# Antibody substitutions at the surface of Bll1572

The target was the bacterial protein Bll1572, or possibly one domain of it. The site joined its N-terminal end and first helix to a loop near its C-terminus, and the binder was an antibody Fv. All structures and outcomes here came from prediction, and none was measured in a laboratory.

Target sequence: MITREELYELVWSAPMIKVAEKFDVSGSYLARVCTALRVPRPERGYWAKLAVGKAPKRPALPEPQPGDPIVWSRTDEL

Starting heavy and light chains: VH: QVQLVESGGGLVKPGGSLRLSCVSSGFTDDNFLLSWVRQAPGGGLEWVANIGQYTDLTYYVDSVKGRFTSSRDNTKNSLFLQLNSLRAEDTGIYYCTRFNIRGSNWGQGTLVTVSS VL: DVVLTQSPLSLPVILGQPASISCRSSQSLLNRNGDTLFNWFQQRPGQSPRRLIYKVSNRASGVPERFSGSGSGTDFTLEISRVEAEDVGIYYCMQFSFPPFTFGQGTKVEIK

The predicted pose of the binder on its target:
């Protein structure tokens, strides 16, 4: 089980496919998890831009709203 | 089987510090939250801190924010809780736990007593 | 913070008879995924807590069938269909639908 805060730090620390490997899921599945938890994720090309110092500023994690899910577990499907 | 063993509890005066440790063994890698939970002498349970398994990101309950710091060392299978500026109301048994949607593992707890 | 209020706080029981514990939440624990992350824990004398029930009504692994959970939204119940001697201890409701994660005050179950 992972919190939306930890997922946010992970997806902005490594490419989505690398983060998805930690959970034994596809990158596209993890992208749907980010959407469900309202976690912003890097756009395509972010890591290439980061390597040359041209990456955009990462967006802030939005505050949760009432009823928003705050955790995800691989054993619980979306 | 997962085992969690807490240590580092003791008697301290108000304003003092303690460092609690939790060592895990038999750990199999499911995605769990690592946490500290305390139990007051009257039996009340309070979820004190969560620390991420993959990051050092930590959430603290407001009553301990700025006084307690949780961390981990994955090379030693250890979770730590630094208790600073201790108050009488911090007295209790401190449990290390790992949990997810379906299950949890708890240590035996370590007693912290804050008294003049 | 979500406040969980248990009733009763002390529950004398008779072996082989049913027992019931209520827990009320200060707000709905239902999230937008349709999940209610509400749990029951048992703490036997001298032991650490263990989970009995997850997601309102699901028994955790190794929990006897005499334990059942029910409820929705703000009102939840733990039932023991036939009390055994080993069921003595303190029972806590707990939620992690919303931060911070919170417990009820506990219900002490004792044999009469």
């Amino acid at each position: 089980m992972i919190t939306r805060e930890e997922l946010y730090e992970l997806v902005w620390s490594a490419p989505m496919i690398k983060v998805a490997e930690k959970f034994d899921v596809s990158g596209s599945y993890l992208a749907r998890v980010c959407t469900a938890l309202r976690v912003p994720r890097p756009e395509r090309g972010y890591w290439a831009k980061l390597a040359v110092g041209k990456a955009p500023k990462r967006p802030a994690l939005p505050e949760p709203q009432p009823g928003d899910p705050i955790v995800w577990s691989r054993t619980d499907e979306l | 089987q997962v085992q969690l063993v807490e240590s580092g509890g003791g008697l301290v005066k108000p304003g003092g510090s303690l460092r609690l440790s939790c060592v895990s063994s038999g750990f199999t890698d499911d995605n769990f939250l690592l946490s500290w939970v305390r139990q007051a002498p009257g039996g009340g349970l309070e979820w004190v801190a969560n620390i991420g398994q993959y990051t050092d990101l930590t959430y603290y309950v407001d009553s301990v924010k700025g006084r307690f710091t949780s961390s981990r060392d994955n090379t030693k299978n250890s979770l730590f809780l630094q208790l600073n500026s201790l108050r009488a109301e911090d007295t209790g048994i401190y449990y290390c736990t790992r949990f997810n949607i379906r299950g949890s593992n708890w240590g035996q707890g370590t007693l912290v007593t804050v008294s003049s | 913070d979500v406040v969980l209020t248990q009733s009763p706080l002390s529950l004398p029981v008779i072996l082989g008879q049913p027992a019931s514990i209520s827990c009320r939440s200060s707000q709905s624990l239902l999230n937008r995924n349709g999940d209610t992350l509400f749990n029951w824990f048992q703490q036997r004398p001298g032991q650490s807590p263990r989970r009995l029930i997850y997601k309102v009504s699901n028994r955790a692994s190794g929990v006897p069938e005499r334990f059942s959970g029910s409820g929705s939204g703000t009102d939840f119940t733990l039932e023991i269909s036939r009390v055994e001697a080993e069921d003595v201890g303190i029972y806590y409701c707990m939620q992690f639908s919303f931060p911070p994660f919170t417990f009820g005050q506990g219900t002490k179950v004792e044999i009469k």

Numbering runs sequentially along each chain, without an antibody scheme. Binder residues are marked heavy or light, and all others belong to the target. Initially, the heavy-chain binding loops (CDRs) lay mainly against Met1 and the helix around Glu6, and the light-chain loops against Gly67 to Val71.

## Trial 1: heavy Asn31 to Asp; light Asn31 to Leu

With both substitutions, predicted binding improved, and they were carried forward. In CDR-H1, heavy Asp31 kept the backbone hydrogen bond to Met1 and added bonds to Ser73, Thr75 and the Arg74 backbone, donors that suit a carboxylate. In CDR-L1, light Leu31 extended its packing from Pro69 to Gly67. Heavy Arg102 also gained a salt bridge to Asp76, although light Asp35 now lay near that like charge.

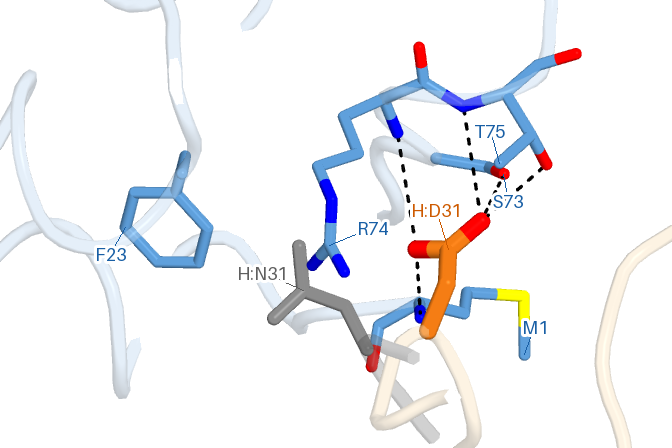
Heavy Asn31 to Asp near Met1, Ser73, Arg74 and Thr75, with the old side chain gray, the new one orange and target residues blue. Throughout, dashed lines are the polar contacts of just the one model drawn; a bond that most other predictions lack is treated as absent in the text.

## Trial 2: heavy Leu57 to Arg, Asn100 to Trp; light Arg32 to Tyr, Ser97 to Ile

Swapping in these residues gave a far weaker predicted binder, with no reliable docking. Light Arg32 had formed a salt bridge with Asp68, which tyrosine cannot do, and heavy Leu57 had rested on Glu5 and Glu6. The other two positions had only grazed the target. No single cause was isolated.

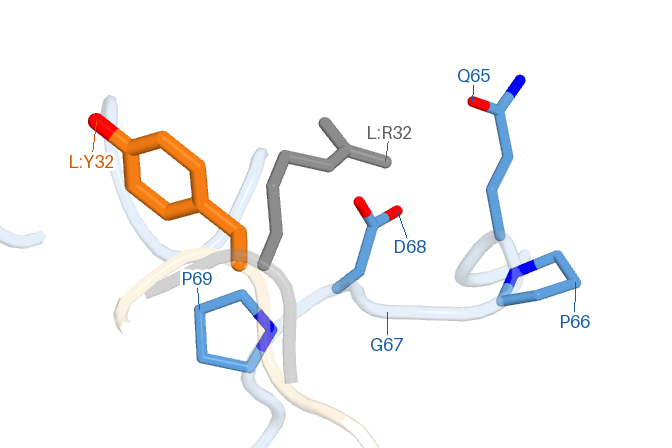
Light Arg32 to Tyr beside Gly67, Asp68 and Pro69.

## Trial 3: heavy Ile101 to Val; light Phe96 to Trp, Ser97 to Thr, Phe101 to His

With this set, predicted affinity fell sharply, and the binder's position became uncertain. Heavy Ile101 (CDR-H3) and light Phe96 (CDR-L3) had both packed against Met1, so resizing them may have spoiled a close hydrophobic fit. Light Ser97 and Phe101 had only brushed Ile70.

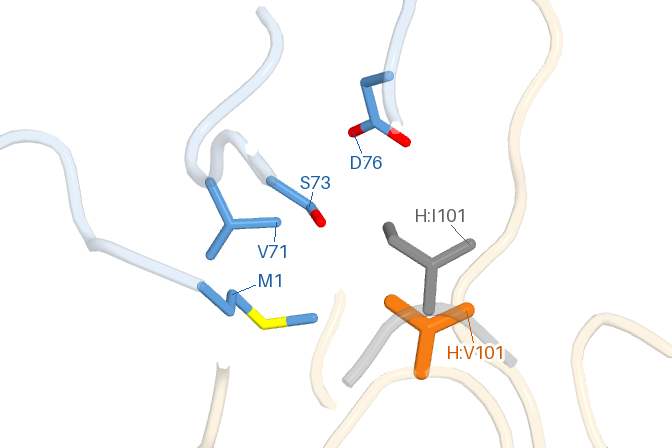
Heavy Ile101 to Val near Met1, Val71, Ser73 and Asp76.

## Trial 4: light Asn33 to Ile

When isoleucine entered this CDR-L1 position, predicted binding declined. Both side chains packed against Pro69, so the contacts did not explain the loss.

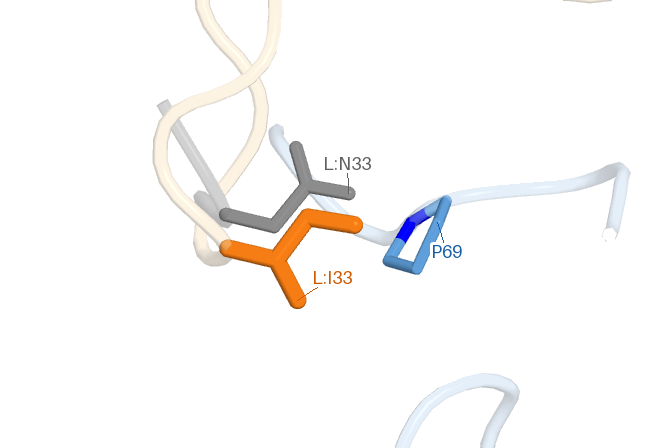
Light Asn33 to Ile beside Pro69.

## Trial 5: heavy Tyr54 to Asn; light Phe96 to Ile, Phe98 to Leu, Phe101 to Leu

Once these residues were present, the modelled hold loosened greatly. In CDR-H2, heavy Asn54 kept the backbone bond to Glu6 and touched Leu10 and Lys22, but lost the ring's packing on Glu6 and Phe23. Light Ile96 still met Met1 and Val71, while light Leu98 left Gly67 and light Leu101 left Ile70. Removing so much aromatic surface plausibly contributed.

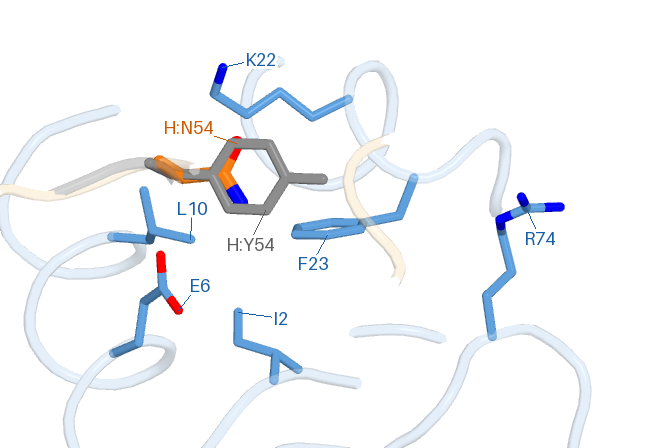
Heavy Tyr54 to Asn near Glu6, Leu10, Lys22 and Phe23.

## Trial 6: light Lys55 to Arg, Ser97 to Ile

Swapping in this pair gave a weaker predicted binder. Light Arg55 (CDR-L2) preserved the salt bridge to Asp76, and light Ile97 remained marginal at Ile70. The losses lay elsewhere, including heavy Phe99 against Met1 and light Asn33 against Pro69, suggesting an indirect effect.

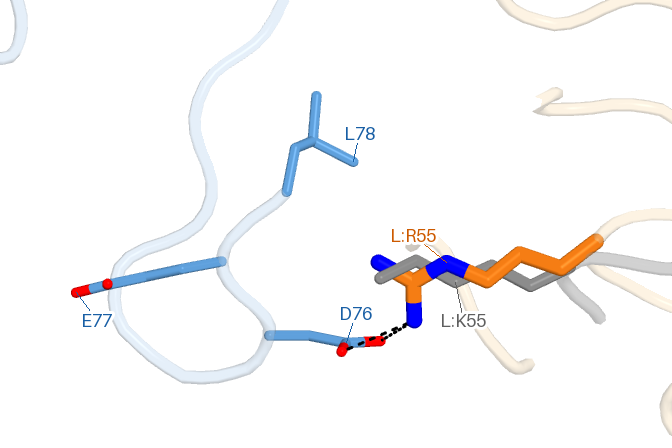
Light Lys55 to Arg near Asp76, Glu77 and Leu78.

## Trial 7: heavy Gln53 to Asp; light Phe101 to Asn

With these substitutions, predicted binding weakened severely, and no dependable complex emerged. Heavy Gln53 had bonded to Glu6 through its backbone, so aspartate there may have been repelled. The simultaneous loss of the light Phe101 ring near Ile70 could also have mattered.

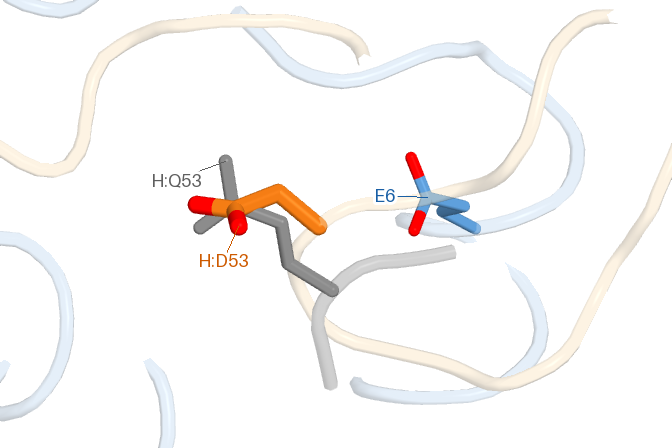
Heavy Gln53 to Asp beside Glu6.

## Trial 8: heavy Asp30 to Asn, Leu33 to Ala, Thr55 to Val; light Leu30 to Met

Under these changes, predicted affinity dropped steeply, leaving the docking unresolved. They removed the charge that paired heavy Asp30 with Arg74, the bulk of heavy Leu33 against Met1 and Thr3, and the hydroxyl that bonded heavy Thr55 to Glu6. Any could have been responsible. Light Leu30 had scarcely reached Gly67.

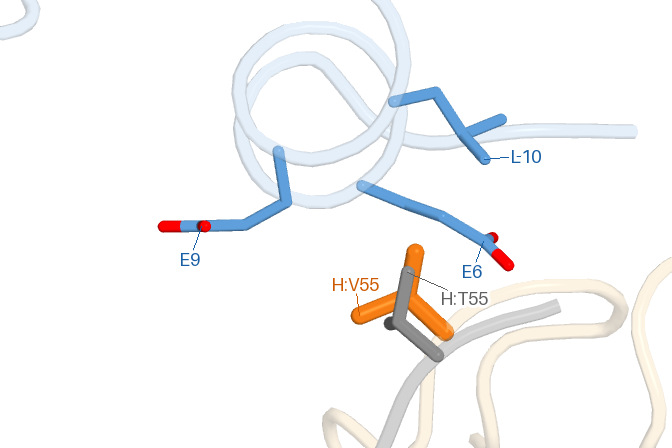
Heavy Thr55 to Val near Glu6, Glu9 and Leu10.

## Trial 9: heavy Gln53 to His

When histidine was introduced into the running best, predicted binding held about steady, and glutamine was retained. The bond to Glu6 persisted, as expected for a contact made by the backbone.

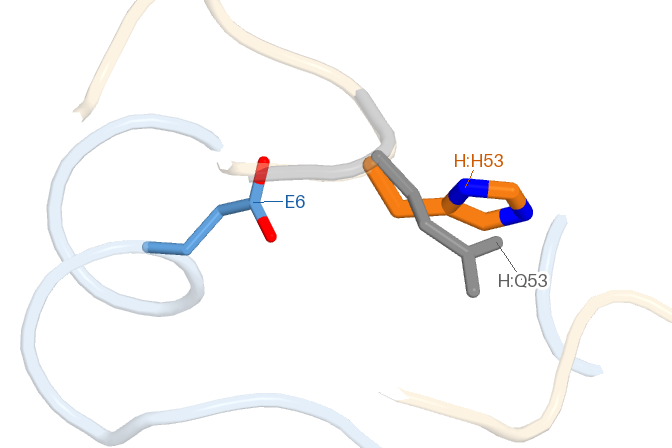
Heavy Gln53 to His beside Glu6.

## Trial 10: heavy Asp31 to Asn; light Phe98 to Gln

With both present, the modelled hold was roughly unchanged, and neither was kept. Heavy Asn31 bonded to Met1 and Ser73 but lost Arg74 and Thr75, light Gln98 left Gly67, and heavy Arg102 lost its salt bridge. The contacts did not explain why these losses were tolerated.

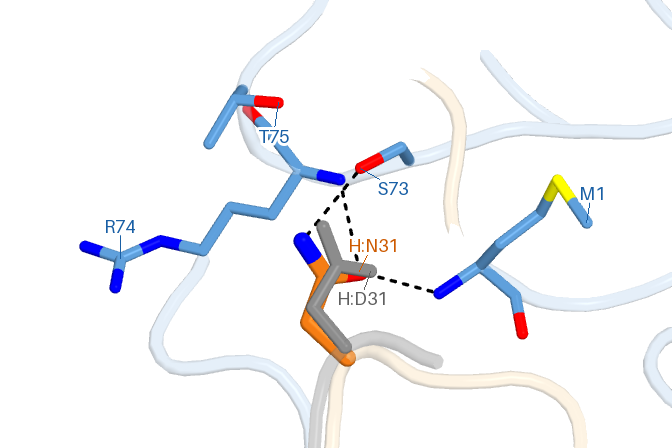
Heavy Asp31 to Asn near Met1, Ser73, Arg74 and Thr75.

## Trial 11: heavy Asp31 to Ile, Asn100 to Leu

Swapping in these residues gave a much weaker predicted binder. Heavy Ile31 packed against Met1, Phe23 and Trp72 but gave up the hydrogen bonds to Ser73, Arg74 and Thr75, apparently a poor trade. Heavy Leu100, like the asparagine, only skimmed Met1, and the heavy Arg102 salt bridge disappeared.

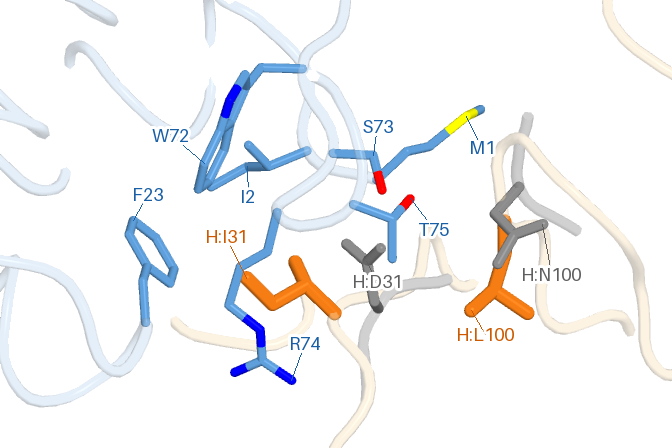
Heavy Asp31 to Ile and Asn100 to Leu near Met1, Phe23, Trp72 and Ser73 to Thr75.

## Trial 12: heavy Asn50 to Thr

With threonine at this CDR-H2 position, predicted binding improved, giving a new running best. Asparagine had grazed Thr3, whereas threonine made no persistent contact. Light Phe98 shifted from Gly67 onto Pro64, Gln65 and Pro66, so the benefit probably arose indirectly, through how the binder sat.

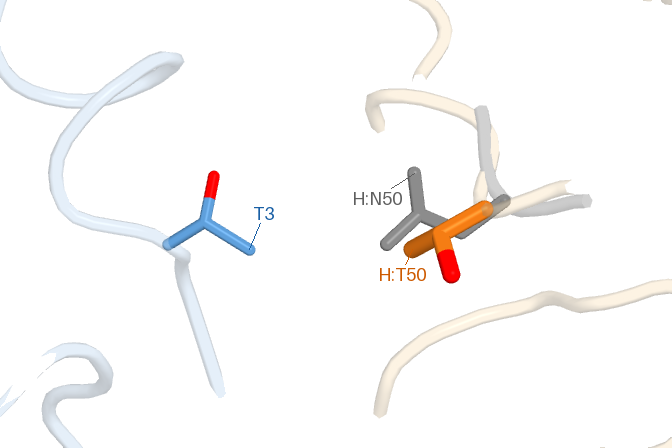
Heavy Asn50 to Thr near Thr3.

## Trial 13: heavy Tyr54 to Phe; light Phe101 to Trp

With this pair, predicted affinity decreased greatly. Heavy Phe54 still lay against Leu10 and Phe23 but traded packing on Glu6 for Ile2 and Lys22. Light Trp101 hardly engaged Ile70 and Val71, while light Phe96 lost both Met1 and Val71. The larger ring may have displaced it, although the missing tyrosine hydroxyl could also have counted.

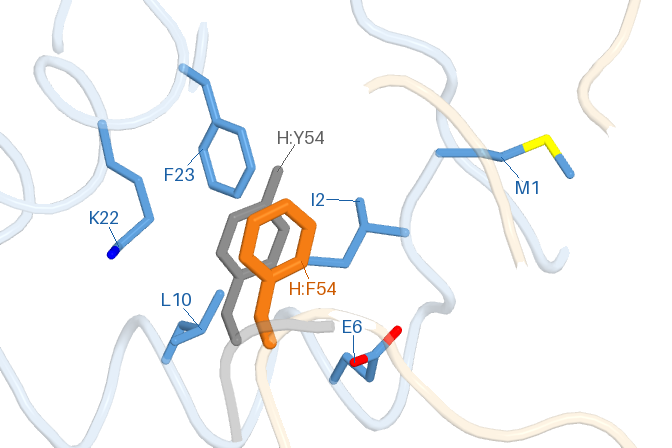
Heavy Tyr54 to Phe near Ile2, Glu6, Leu10, Lys22 and Phe23.

## Trial 14: heavy Gln53 to Ser; light Phe101 to Trp

When these entered the running best, predicted binding declined. Heavy Ser53 kept the backbone bond to Glu6, and light Trp101 stayed marginal at Ile70. Light Phe96 again lost Val71, consistent with crowding by tryptophan, and heavy Tyr54 lost its packing on Glu6.

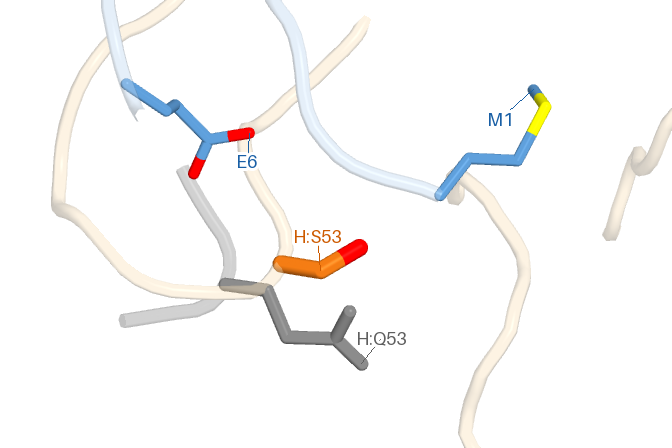
Heavy Gln53 to Ser near Met1 and Glu6.

## Trial 15: heavy Leu33 to Asp, Tyr54 to Phe, Thr55 to Gly, Arg102 to Tyr

Once these were present, the modelled hold loosened drastically, with no trustworthy placement. Heavy Asp33 put charge where leucine had covered Met1 and Thr3. Both hydroxyls near Glu6 were gone, as was the heavy Arg102 charge that had paired with Asp76. Their separate effects could not be distinguished.

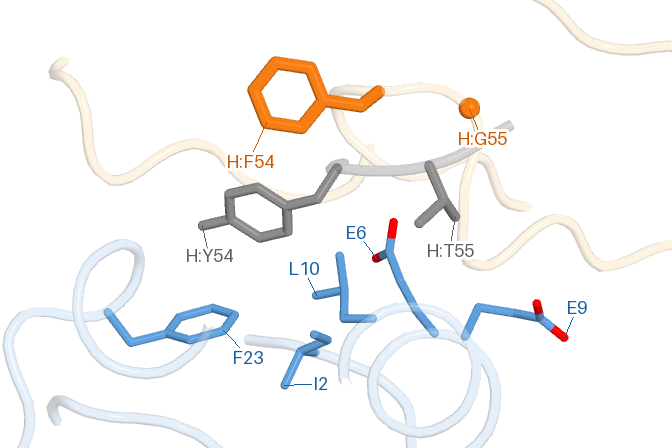
Heavy Tyr54 to Phe and Thr55 to Gly, overlaid on the earlier design's pose, near Glu6, Leu10 and Phe23.

## Trial 16: heavy Gln53 to Ser; light Asp35 to Lys, Thr36 to Ile, Pro99 to Gln

Swapping in these residues gave a stronger predicted binder, and all were carried forward. In CDR-L1, light Lys35 replaced a non-contacting aspartate, forming a salt bridge with Asp76 and a hydrogen bond to the Glu77 backbone. This charge reversal suited the acidic tail, though it was never tested alone. Heavy Ser53 kept its Glu6 bond, light Ile36 made no lasting contact, and light Gln99 retained Ile70 but lost Pro64.

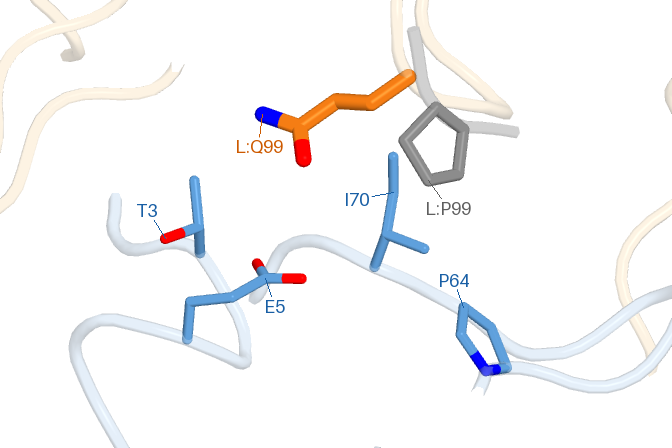
Light Pro99 to Gln near Thr3, Glu5, Pro64 and Ile70.

## Trial 17: heavy Leu33 to Pro, Leu57 to Tyr; light Leu30 to Met, Phe96 to Tyr

With these substitutions, predicted binding weakened sharply, and no credible docking remained. Heavy Leu33 and light Phe96 had both packed on Met1, where a rigid proline or an added hydroxyl may have fitted poorly. Heavy Tyr57 added bulk beside Glu5 and Glu6, while the light Leu30 position had been peripheral.

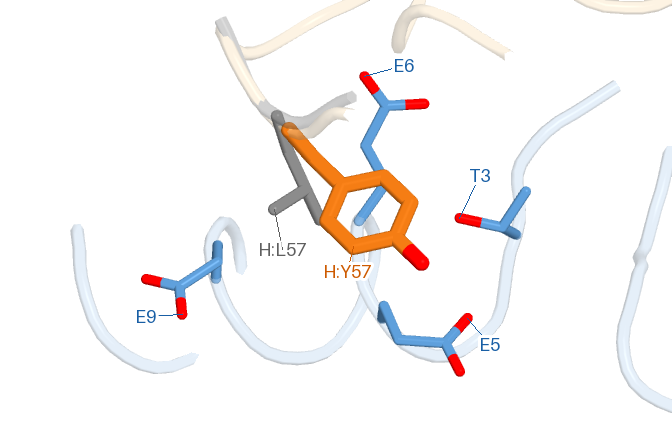
Heavy Leu57 to Tyr near Thr3, Glu5, Glu6 and Glu9.

## Trial 18: heavy Asp31 to Asn

With this reversion alone, predicted affinity decreased. Heavy Asn31 still bonded to Met1, Ser73 and Thr75, but packed on Arg74 instead of the latter two. The carboxylate may have been the better acceptor, although the level result of trial 10 suggested that its advantage depended on context.

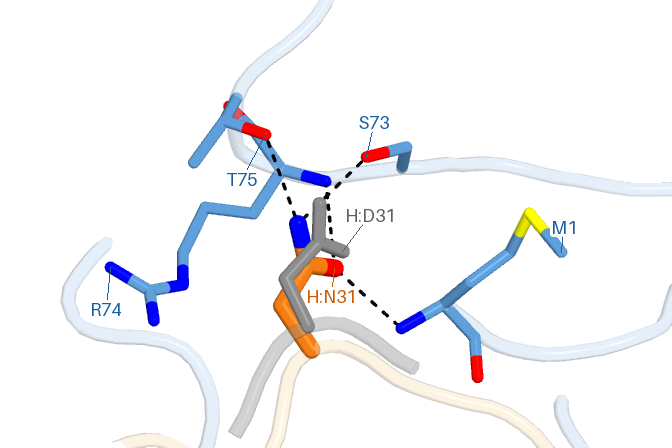
Heavy Asp31 to Asn beside Met1, Ser73, Arg74 and Thr75.

## The final design

The overall best came from trial 16. It carried heavy Asp31, Thr50 and Ser53 with light Leu31, Lys35, Ile36 and Gln99. Its interface was modelled with confidence, and its predicted binding far exceeded that of the starting design.

Final heavy and light chains: VH: QVQLVESGGGLVKPGGSLRLSCVSSGFTDDDFLLSWVRQAPGGGLEWVATIGSYTDLTYYVDSVKGRFTSSRDNTKNSLFLQLNSLRAEDTGIYYCTRFNIRGSNWGQGTLVTVSS VL: DVVLTQSPLSLPVILGQPASISCRSSQSLLLRNGKILFNWFQQRPGQSPRRLIYKVSNRASGVPERFSGSGSGTDFTLEISRVEAEDVGIYYCMQFSFQPFTFGQGTKVEIK

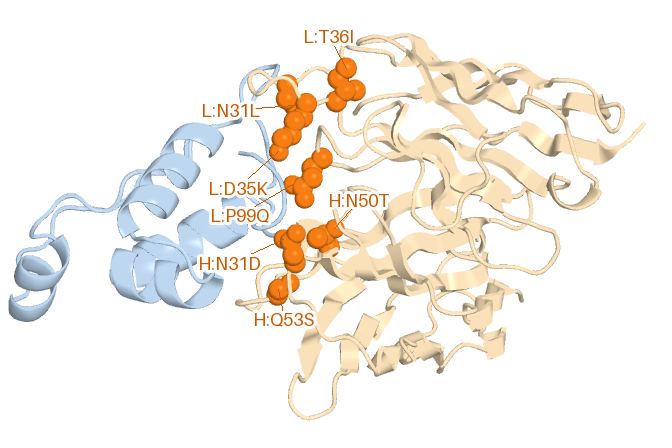
The final complex, with the target pale blue, the binder pale orange and side chains that differ from the start as orange spheres.

## What the target favored

The predictions favored hydrophobic side chains around Met1, supplied by heavy Leu33, Phe99 and Ile101 and light Phe96. On the helix, they favored backbone bonds to Glu6 from heavy residues 53 to 55, a hydroxyl at heavy Thr55, and packing by heavy Tyr54 and Leu57. Heavy position 53 accepted neutral polar alternatives, and threonine was preferred to asparagine at heavy position 50.

Along the C-terminal loop, the favored designs matched charges. Heavy Asp30 paired with Arg74, and heavy Asp31 accepted bonds from Ser73 and Thr75. Light Arg32 met Asp68, while heavy Arg102 and light Lys35 and Lys55 surrounded Asp76. Light Leu31 and Asn33 covered Pro69.

The predictions disfavored isoleucine at light position 33 and, in the final design, asparagine at heavy position 31. Variants that altered the residues around Met1, replaced heavy Tyr54 or light Phe101, or placed an acid beside Glu6 also fared poorly, although those warnings rested on combined substitutions.